An antibody Fv against the ribonuclease P protein component

A protein surface that mixes exposed hydrocarbon, positive charge and open backbone poses a problem of fit: a partner must cover the oily patches without stripping water from polar groups that it cannot satisfy. The ribonuclease P protein component from candidate-phyla bacteria presented such a site, spread over strands, helices and a lysine-bearing loop. All structures and outcomes here were computed, and none was measured experimentally.

Target sequence: MSRSQGKFKINKKDIIRNKNEIKDLFLNGNRFIYSNLTIIYKPDGEPGVGFFASKKLKGAVKRNRVKRILREAYRMNKEVFMGFKVIFYAQSLLDAEEVLKAFQAFKKGVRNGK

Starting Fv: VH: QVQLVQSGAEVKKPGASVKVSCKASGYTLTRSDMSWVRQAPGQGLEWMGVIYQGGYTLYAQKLQGRVTMTTDTSTSTAYMELRSLRSDDTAVYYCARQGGIPFDVWGQGTTVTVSS VL: DIQMTQSPSSLSASVGDRVTITCRASEDILLDLSWYQQKPGKAPKLLIYATDRLHTGVPSRFSGSGSGTDFTLTISSLQPEDFATYYCQQTLSKPTFGQGTKLEIK

The two are predicted to dock like this:
Amino acid sequence: MSRSQGKFKINKKDIIRNKNEIKDLFLNGNRFIYSNLTIIYKPDGEPGVGFFASKKLKGAVKRNRVKRILREAYRMNKEVFMGFKVIFYAQSLLDAEEVLKAFQAFKKGVRNGK
Amino acid sequence: QVQLVQSGAEVKKPGASVKVSCKASGYTLTRSDMSWVRQAPGQGLEWMGVIYQGGYTLYAQKLQGRVTMTTDTSTSTAYMELRSLRSDDTAVYYCARQGGIPFDVWGQGTTVTVSS
Amino acid sequence: DIQMTQSPSSLSASVGDRVTITCRASEDILLDLSWYQQKPGKAPKLLIYATDRLHTGVPSRFSGSGSGTDFTLTISSLQPEDFATYYCQQTLSKPTFGQGTKLEIK
């Protein structure tokens, strides 16, 4: 029995590429902090996601690795962030388990208030 | 007319607990996050923790295990409880609202004195 | 945790002076820096957030600048009500404050 693969993909238009939109989120978004992950978010009728890593992670390999882990976790858990535009900002290397714990904490801490 | 009004001054003995209240008016408590900040006499500001709008809490590592932050939505009141008090917990304790603009509204402060 | 270091710890100045206070973060905090004013016996008051955005009701003689790890608060012409202690704060991670800068009348 074949699964619907499409529901676990990130829609390319949902990736925030507009510099002003990124800036707005960083300047005006609420912060939700779990360990070394900061989730910056604003309510919005249109979905949007961005993936960032601190310059403290020296070298593109480490930064791209943590961005990949965040992207994969988001792809599998988009419903956690329904109704928000979000930026994920990683302060350190994070493994998939840590990221999923952060997503569960966000669900309880932000979405339960909805 | 956004305001945060805190409970009155407290004098405690070492080993006791204190619970400070912070009543919000002019906005909906559950639509913002609330941080707690303390200031020892003659010292700077020290962030203690935050309770997010849905009830999840994050505490400063130094205070982990001794502090509990809660909200009561029916009374629009946030609470911070600090247990196992020590003399170096003597401080003014503030609540502060946060959101997209960090710490834009502060309570007036609650003095807690811990002495034998 | 990200450490915030202010300079100077105290300074004396006269009404009408231009004053500069600096704040250094131990790691890159982008633009996620705020400035607060505190007078004795009072709660802190937000002056500037996001490095250079004035909070509502804050006089235009206050300005902020910087990025990354180095930030500056400037008061272009001191007024009598500006003598206070000033704190910087980052909120990119668990919030941390600088140790404060006490601005005294000369």

Numbering is sequential along each chain, with antibody residues marked VH or VL and target residues left unprefixed. In the starting model, CDR-H2 lay against Phe32, Ile33 and Tyr34, CDR-H3 met Asn30, and the light chain reached Phe26, Leu27, Arg31, Lys56 and Tyr89. Each round was compared with the parent sequence, the best design up to that point.

Round 1 changed VH Gly54 to Arg in CDR-H2 and VH Gly100 to Val in CDR-H3, and scored about level with the parent sequence. Both positions kept their backbone hydrogen bonds, to Gly109 and Asn30 respectively. The arginine also lay along Gly109, Val110, Asn112 and Gly113, and the valine met Asn28. Covering more surface brought no evident benefit, and neither swap was kept.

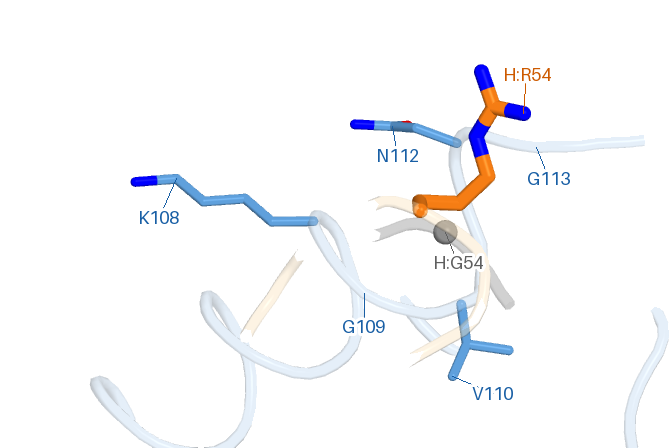
VH Gly54 to Arg near Gly109, Val110, Asn112 and Gly113, with the old side chain in gray, the new one in orange and target residues in blue. Throughout, dashed lines are the polar contacts of just the one model drawn; the discussion ignores those that don't recur across predictions.

In round 2, VH Tyr56 to Leu in CDR-H2 left the score essentially unchanged and was not adopted. The tyrosine had rested on Phe32, Tyr34 and Ala105, whereas leucine reached only Phe32 and Ala105. A smaller hydrophobic group apparently sufficed in this setting.

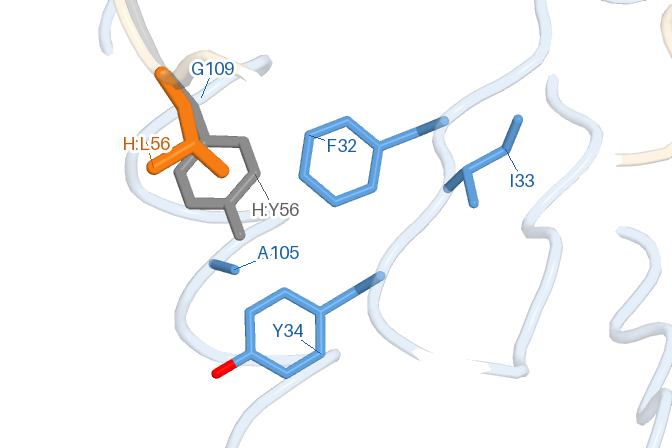
VH Tyr56 to Leu beside Phe32, Tyr34 and Ala105.

Round 3 paired VH Gly99 to Asn in CDR-H3 with VL Arg53 to Tyr in CDR-L2, and scored above the parent sequence. The asparagine only grazed Asn30, much as glycine had. The tyrosine exchanged the arginine's hydrogen bond to Asn28 for contact with Leu27, which also gained VL Tyr49 as a neighbour while losing VL Leu31. Aromatic cover for this helical leucine was a plausible source of the gain, although the swaps were not separated. Both were carried forward.

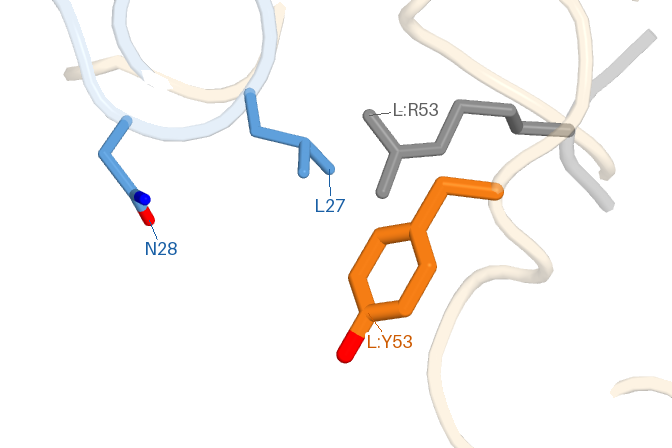
VL Arg53 to Tyr beside Leu27 and Asn28.

With VL Leu30 to Phe and VL Asp32 to Tyr, both in CDR-L1, round 4 scored far below the parent sequence and was discarded. Phenylalanine retained the leucine's contacts with Phe26 and Tyr89. Tyrosine pressed against Phe26, Arg31 and Ile40 and hydrogen-bonded to the Phe26 backbone, but the aspartate's salt bridge to Arg31 was gone. The backbone hydrogen bond of VH Gly100 also moved from Asn30 to Arg31. Either the lost charge pair or crowding by two new rings could have been responsible.

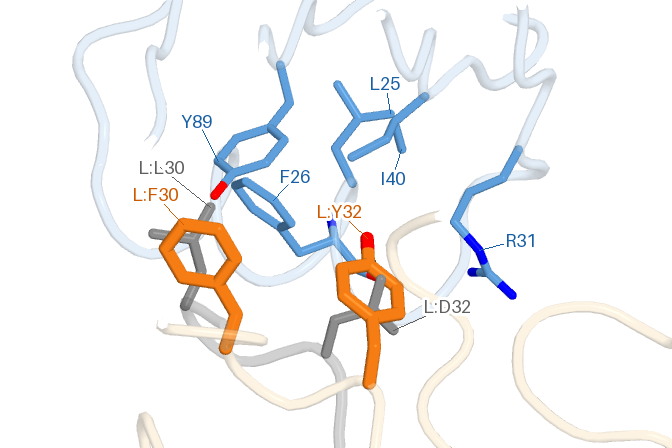
VL Leu30 to Phe and VL Asp32 to Tyr among Phe26, Arg31, Ile40 and Tyr89.

Round 5 changed VH Tyr52 to Met and VH Tyr56 to Val in CDR-H2, and scored far below the parent sequence, which stayed in place. Methionine still touched Phe32 but lacked the tyrosine's hydrogen bond to the Ile33 backbone. Valine met Phe32, where its predecessor had met Ala105. Exposed strand backbone generally needs a polar partner once covered, so the missing bond was a likely cost, perhaps compounded by the shorter valine.

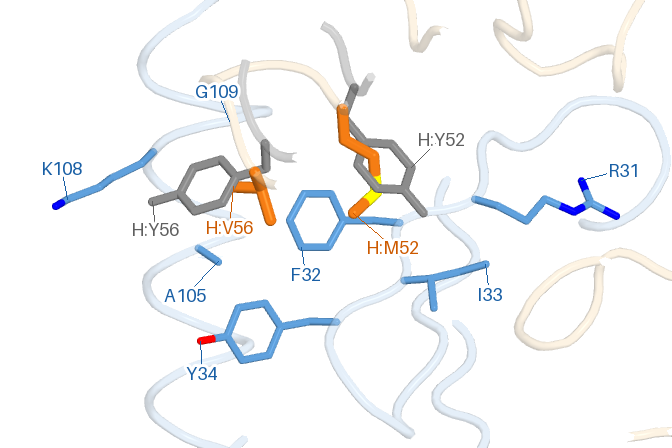
VH Tyr52 to Met and VH Tyr56 to Val near Phe32, Ile33 and Ala105.

Round 6 brought VH Ile101 to Pro in CDR-H3 and VL Ile29 to Val in CDR-L1, and the pair scored above the parent sequence. Neither isoleucine had made a lasting contact with the target, nor did the valine. Proline, however, settled against Leu27, Asn28 and Arg31. Its ring may have both supplied surface and restrained the loop, though an indirect contribution from the valine could not be excluded. Both swaps were retained.

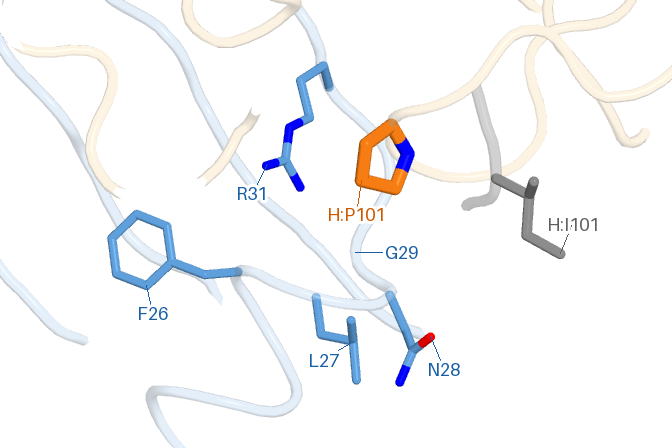
VH Ile101 to Pro near Leu27, Asn28 and Arg31, with the old binder laid onto the new pose.

VH Gly100 to Thr, made alone in round 7, scored above the parent sequence and became part of it. Threonine preserved the backbone hydrogen bond to Asn30, leaned on Asn28, and added hydrogen bonds to Asn30 and the Gly29 backbone. Elsewhere, CDR-L1 gained contact with Lys23 and Phe26, while the heavy chain gave up a bond to Gly109 and contacts with Ala105 and Leu27. Comparison with the similarly shaped valine of round 1 suggested that the hydroxyl mattered, although that round had involved a different parent and a second swap.

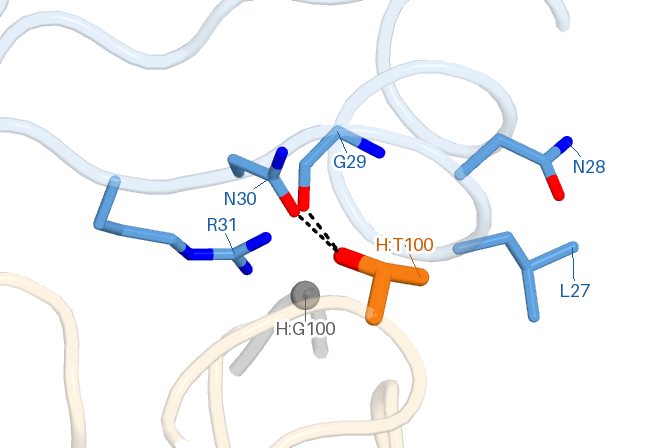
VH Gly100 to Thr beside Asn28, Gly29 and Asn30.

Round 8 combined VH Asp33 to Glu in CDR-H1 with VH Tyr56 to Leu, and scored below the parent sequence. The aspartate had scarcely reached Arg31, whereas the longer glutamate hydrogen-bonded to Asn30 and Tyr41. Meanwhile, VH Thr100 lost its bonds to Asn30, and the leucine lay on Ala105 and Gly109 instead of Phe32 and Tyr34. Since leucine had been tolerated earlier, competition for Asn30 was a reasonable but unproven explanation. Both swaps were dropped.

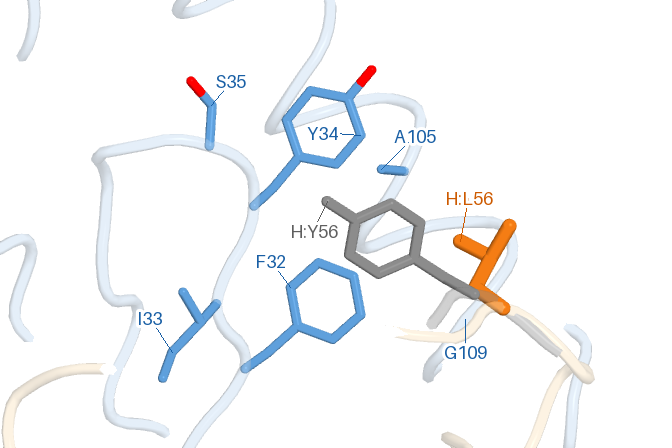
VH Tyr56 to Leu among Phe32, Tyr34, Ala105 and Gly109.

In round 9, VH Gly54 to Asn and VH Leu58 to Val, both in CDR-H2, put the score far below that of the parent sequence. Asparagine made fuller contact with Gly109, and valine still touched Ile33, but the distant VL Glu27 lost its salt bridge to Lys56. This suggested that the Fv had shifted on the target, though the blame could not be assigned to either swap. Neither was kept.

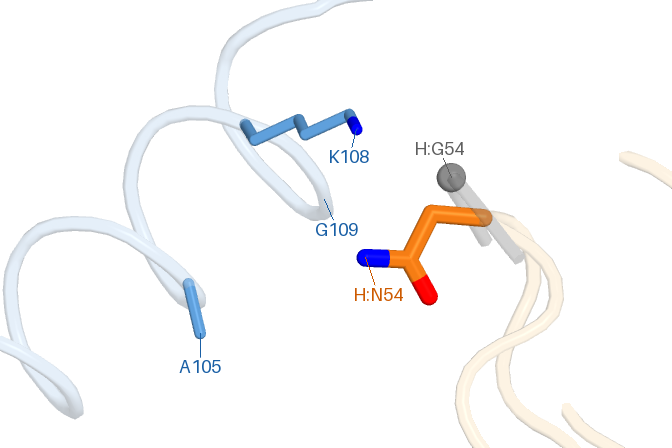
VH Gly54 to Asn near Ala105, Lys108 and Gly109.

Round 10 changed only VL Leu30 to Gly and scored far below the parent sequence. Leucine had spanned the rings of Phe26 and Tyr89, while glycine made no steady contact. Leaving that aromatic patch uncovered was the most direct explanation, and the leucine stayed.

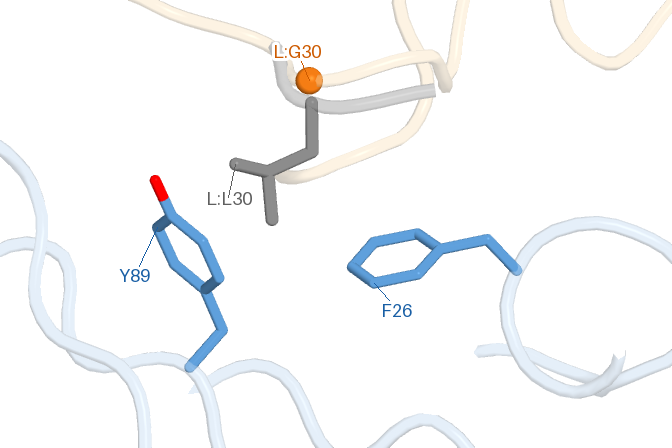
VL Leu30 to Gly beside Phe26 and Tyr89.

At the neighbouring position, VL Leu31 to Ile scored on a par with the parent sequence in round 11 and was not taken up. Both isomers lay against Lys23 and Phe26, so the placement of the branch seemed to matter little.

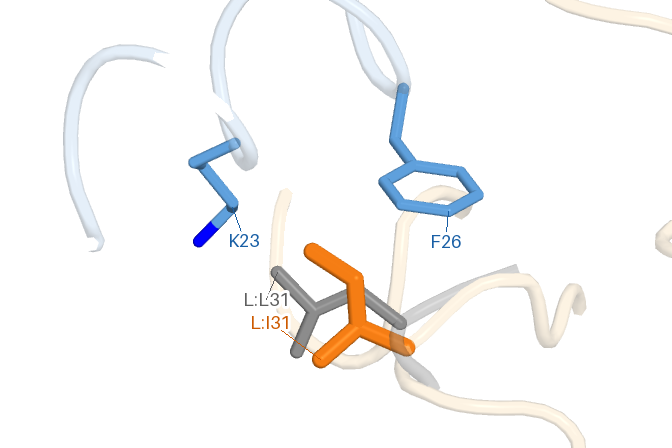
VL Leu31 to Ile beside Lys23 and Phe26.

Round 12, VL Thr91 to Asp in CDR-L3, scored far below the parent sequence and was set aside. Threonine had only brushed Arg31, whereas aspartate formed a salt bridge with it, and VL Asp28 ceased to rest against Lys55. These contacts did not explain so large a fall. Possibly, burying another carboxylate near an arginine already paired with VL Asp32 cost more than it returned.

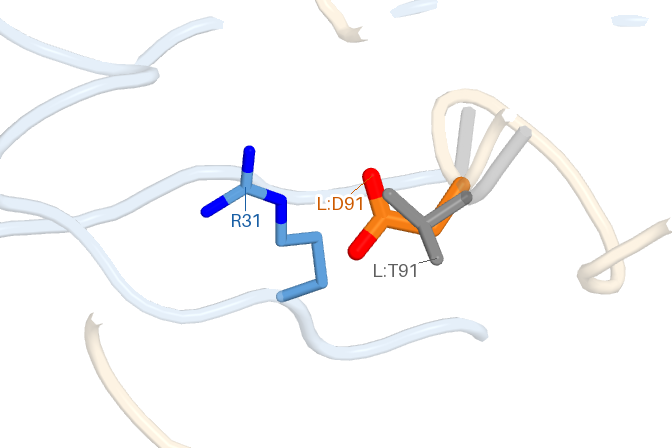
VL Thr91 to Asp beside Arg31.

VH Tyr52 to Ser and VH Gln53 to Lys, made together in round 13, scored below the parent sequence. Serine stayed against Phe32 but made no bond to the Ile33 backbone. Lysine turned the glutamine's marginal contacts into a hydrogen bond to Tyr41 and packing against Gly109 and Val110. Those gains apparently failed to offset the losses, which included the salt bridge from VL Asp28 to Lys55. The parent sequence was retained.

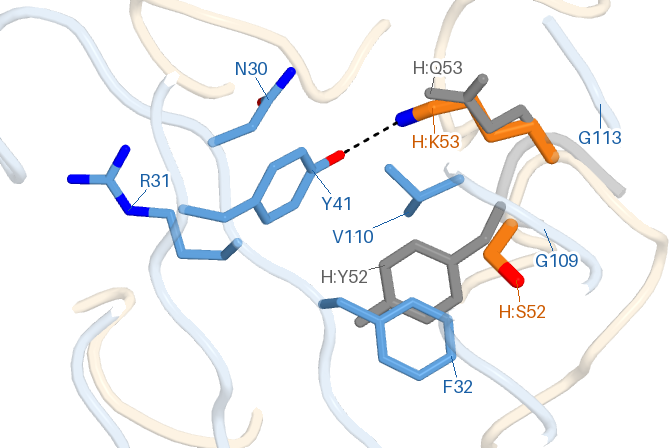
VH Tyr52 to Ser and VH Gln53 to Lys near Phe32, Tyr41, Gly109 and Val110.

Round 14 joined VH Tyr52 to Ile with VL Leu30 to Phe, and the design scored far below the parent sequence. Isoleucine touched Phe32 without bonding to Ile33, and phenylalanine reached the target's Phe52 as well as Phe26 and Tyr89. The backbone bond from VH Thr100 to Asn30 and the Lys55 salt bridge both disappeared. Either the lost hydroxyl or the added bulk might have unsettled the fit, and neither swap was adopted.

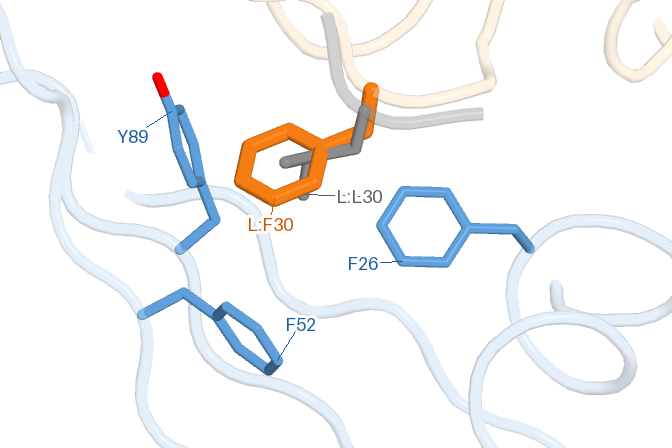
VL Leu30 to Phe among the target's Phe26, Phe52 and Tyr89.

In round 15, VH Leu58 to Tyr scored far below the parent sequence and was rejected. Tyrosine kept the contact with Ile33, extended to Ser35 and hydrogen-bonded to its backbone. Across the interface, however, VL Asp28 lost its salt bridge to Lys55. The larger ring may have won its local contacts by displacing the Fv.

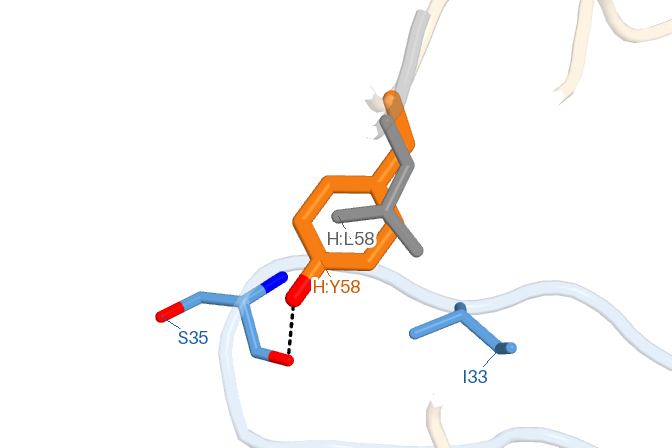
VH Leu58 to Tyr beside Ile33 and Ser35.

The best design was therefore that of round 7, which scored far above the start and had a confidently predicted interface. It carried VH Gly99 to Asn, VH Gly100 to Thr, VH Ile101 to Pro, VL Ile29 to Val and VL Arg53 to Tyr.

Final Fv: VH: QVQLVQSGAEVKKPGASVKVSCKASGYTLTRSDMSWVRQAPGQGLEWMGVIYQGGYTLYAQKLQGRVTMTTDTSTSTAYMELRSLRSDDTAVYYCARQNTPPFDVWGQGTTVTVSS VL: DIQMTQSPSSLSASVGDRVTITCRASEDVLLDLSWYQQKPGKAPKLLIYATDYLHTGVPSRFSGSGSGTDFTLTISSLQPEDFATYYCQQTLSKPTFGQGTKLEIK

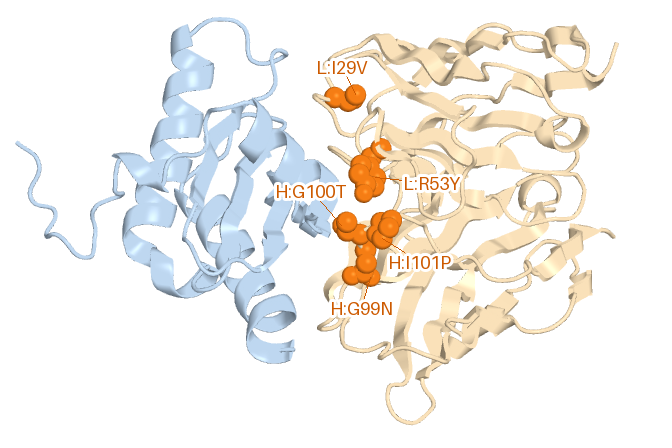
The final complex, with the target in pale blue, the binder in pale orange and side chains that differ from the start as orange spheres.

The predictions favored hydrophobic cover at the Phe26 helix, with VL Leu30 spanning Phe26 and Tyr89, leucine or isoleucine at VL position 31, and VL Tyr49 and VL Tyr53 against Leu27. Along the adjoining turn and strand, they favored well-placed hydroxyls: VH Thr100 for Gly29 and Asn30, and VH Tyr52 for the Ile33 backbone, although that tyrosine was only ever replaced alongside another swap. VH Leu58 suited Ile33, and the acidic VL Glu27, VL Asp28, VL Asp32 and VL Asp52 paired with Lys56, Lys55, Arg31 and Lys23 respectively. The predictions disfavored removing the side chain at VL position 30, adding an acid at VL position 91, placing tyrosine at VH position 58 and, more tentatively, gaining local contacts at the expense of established salt bridges.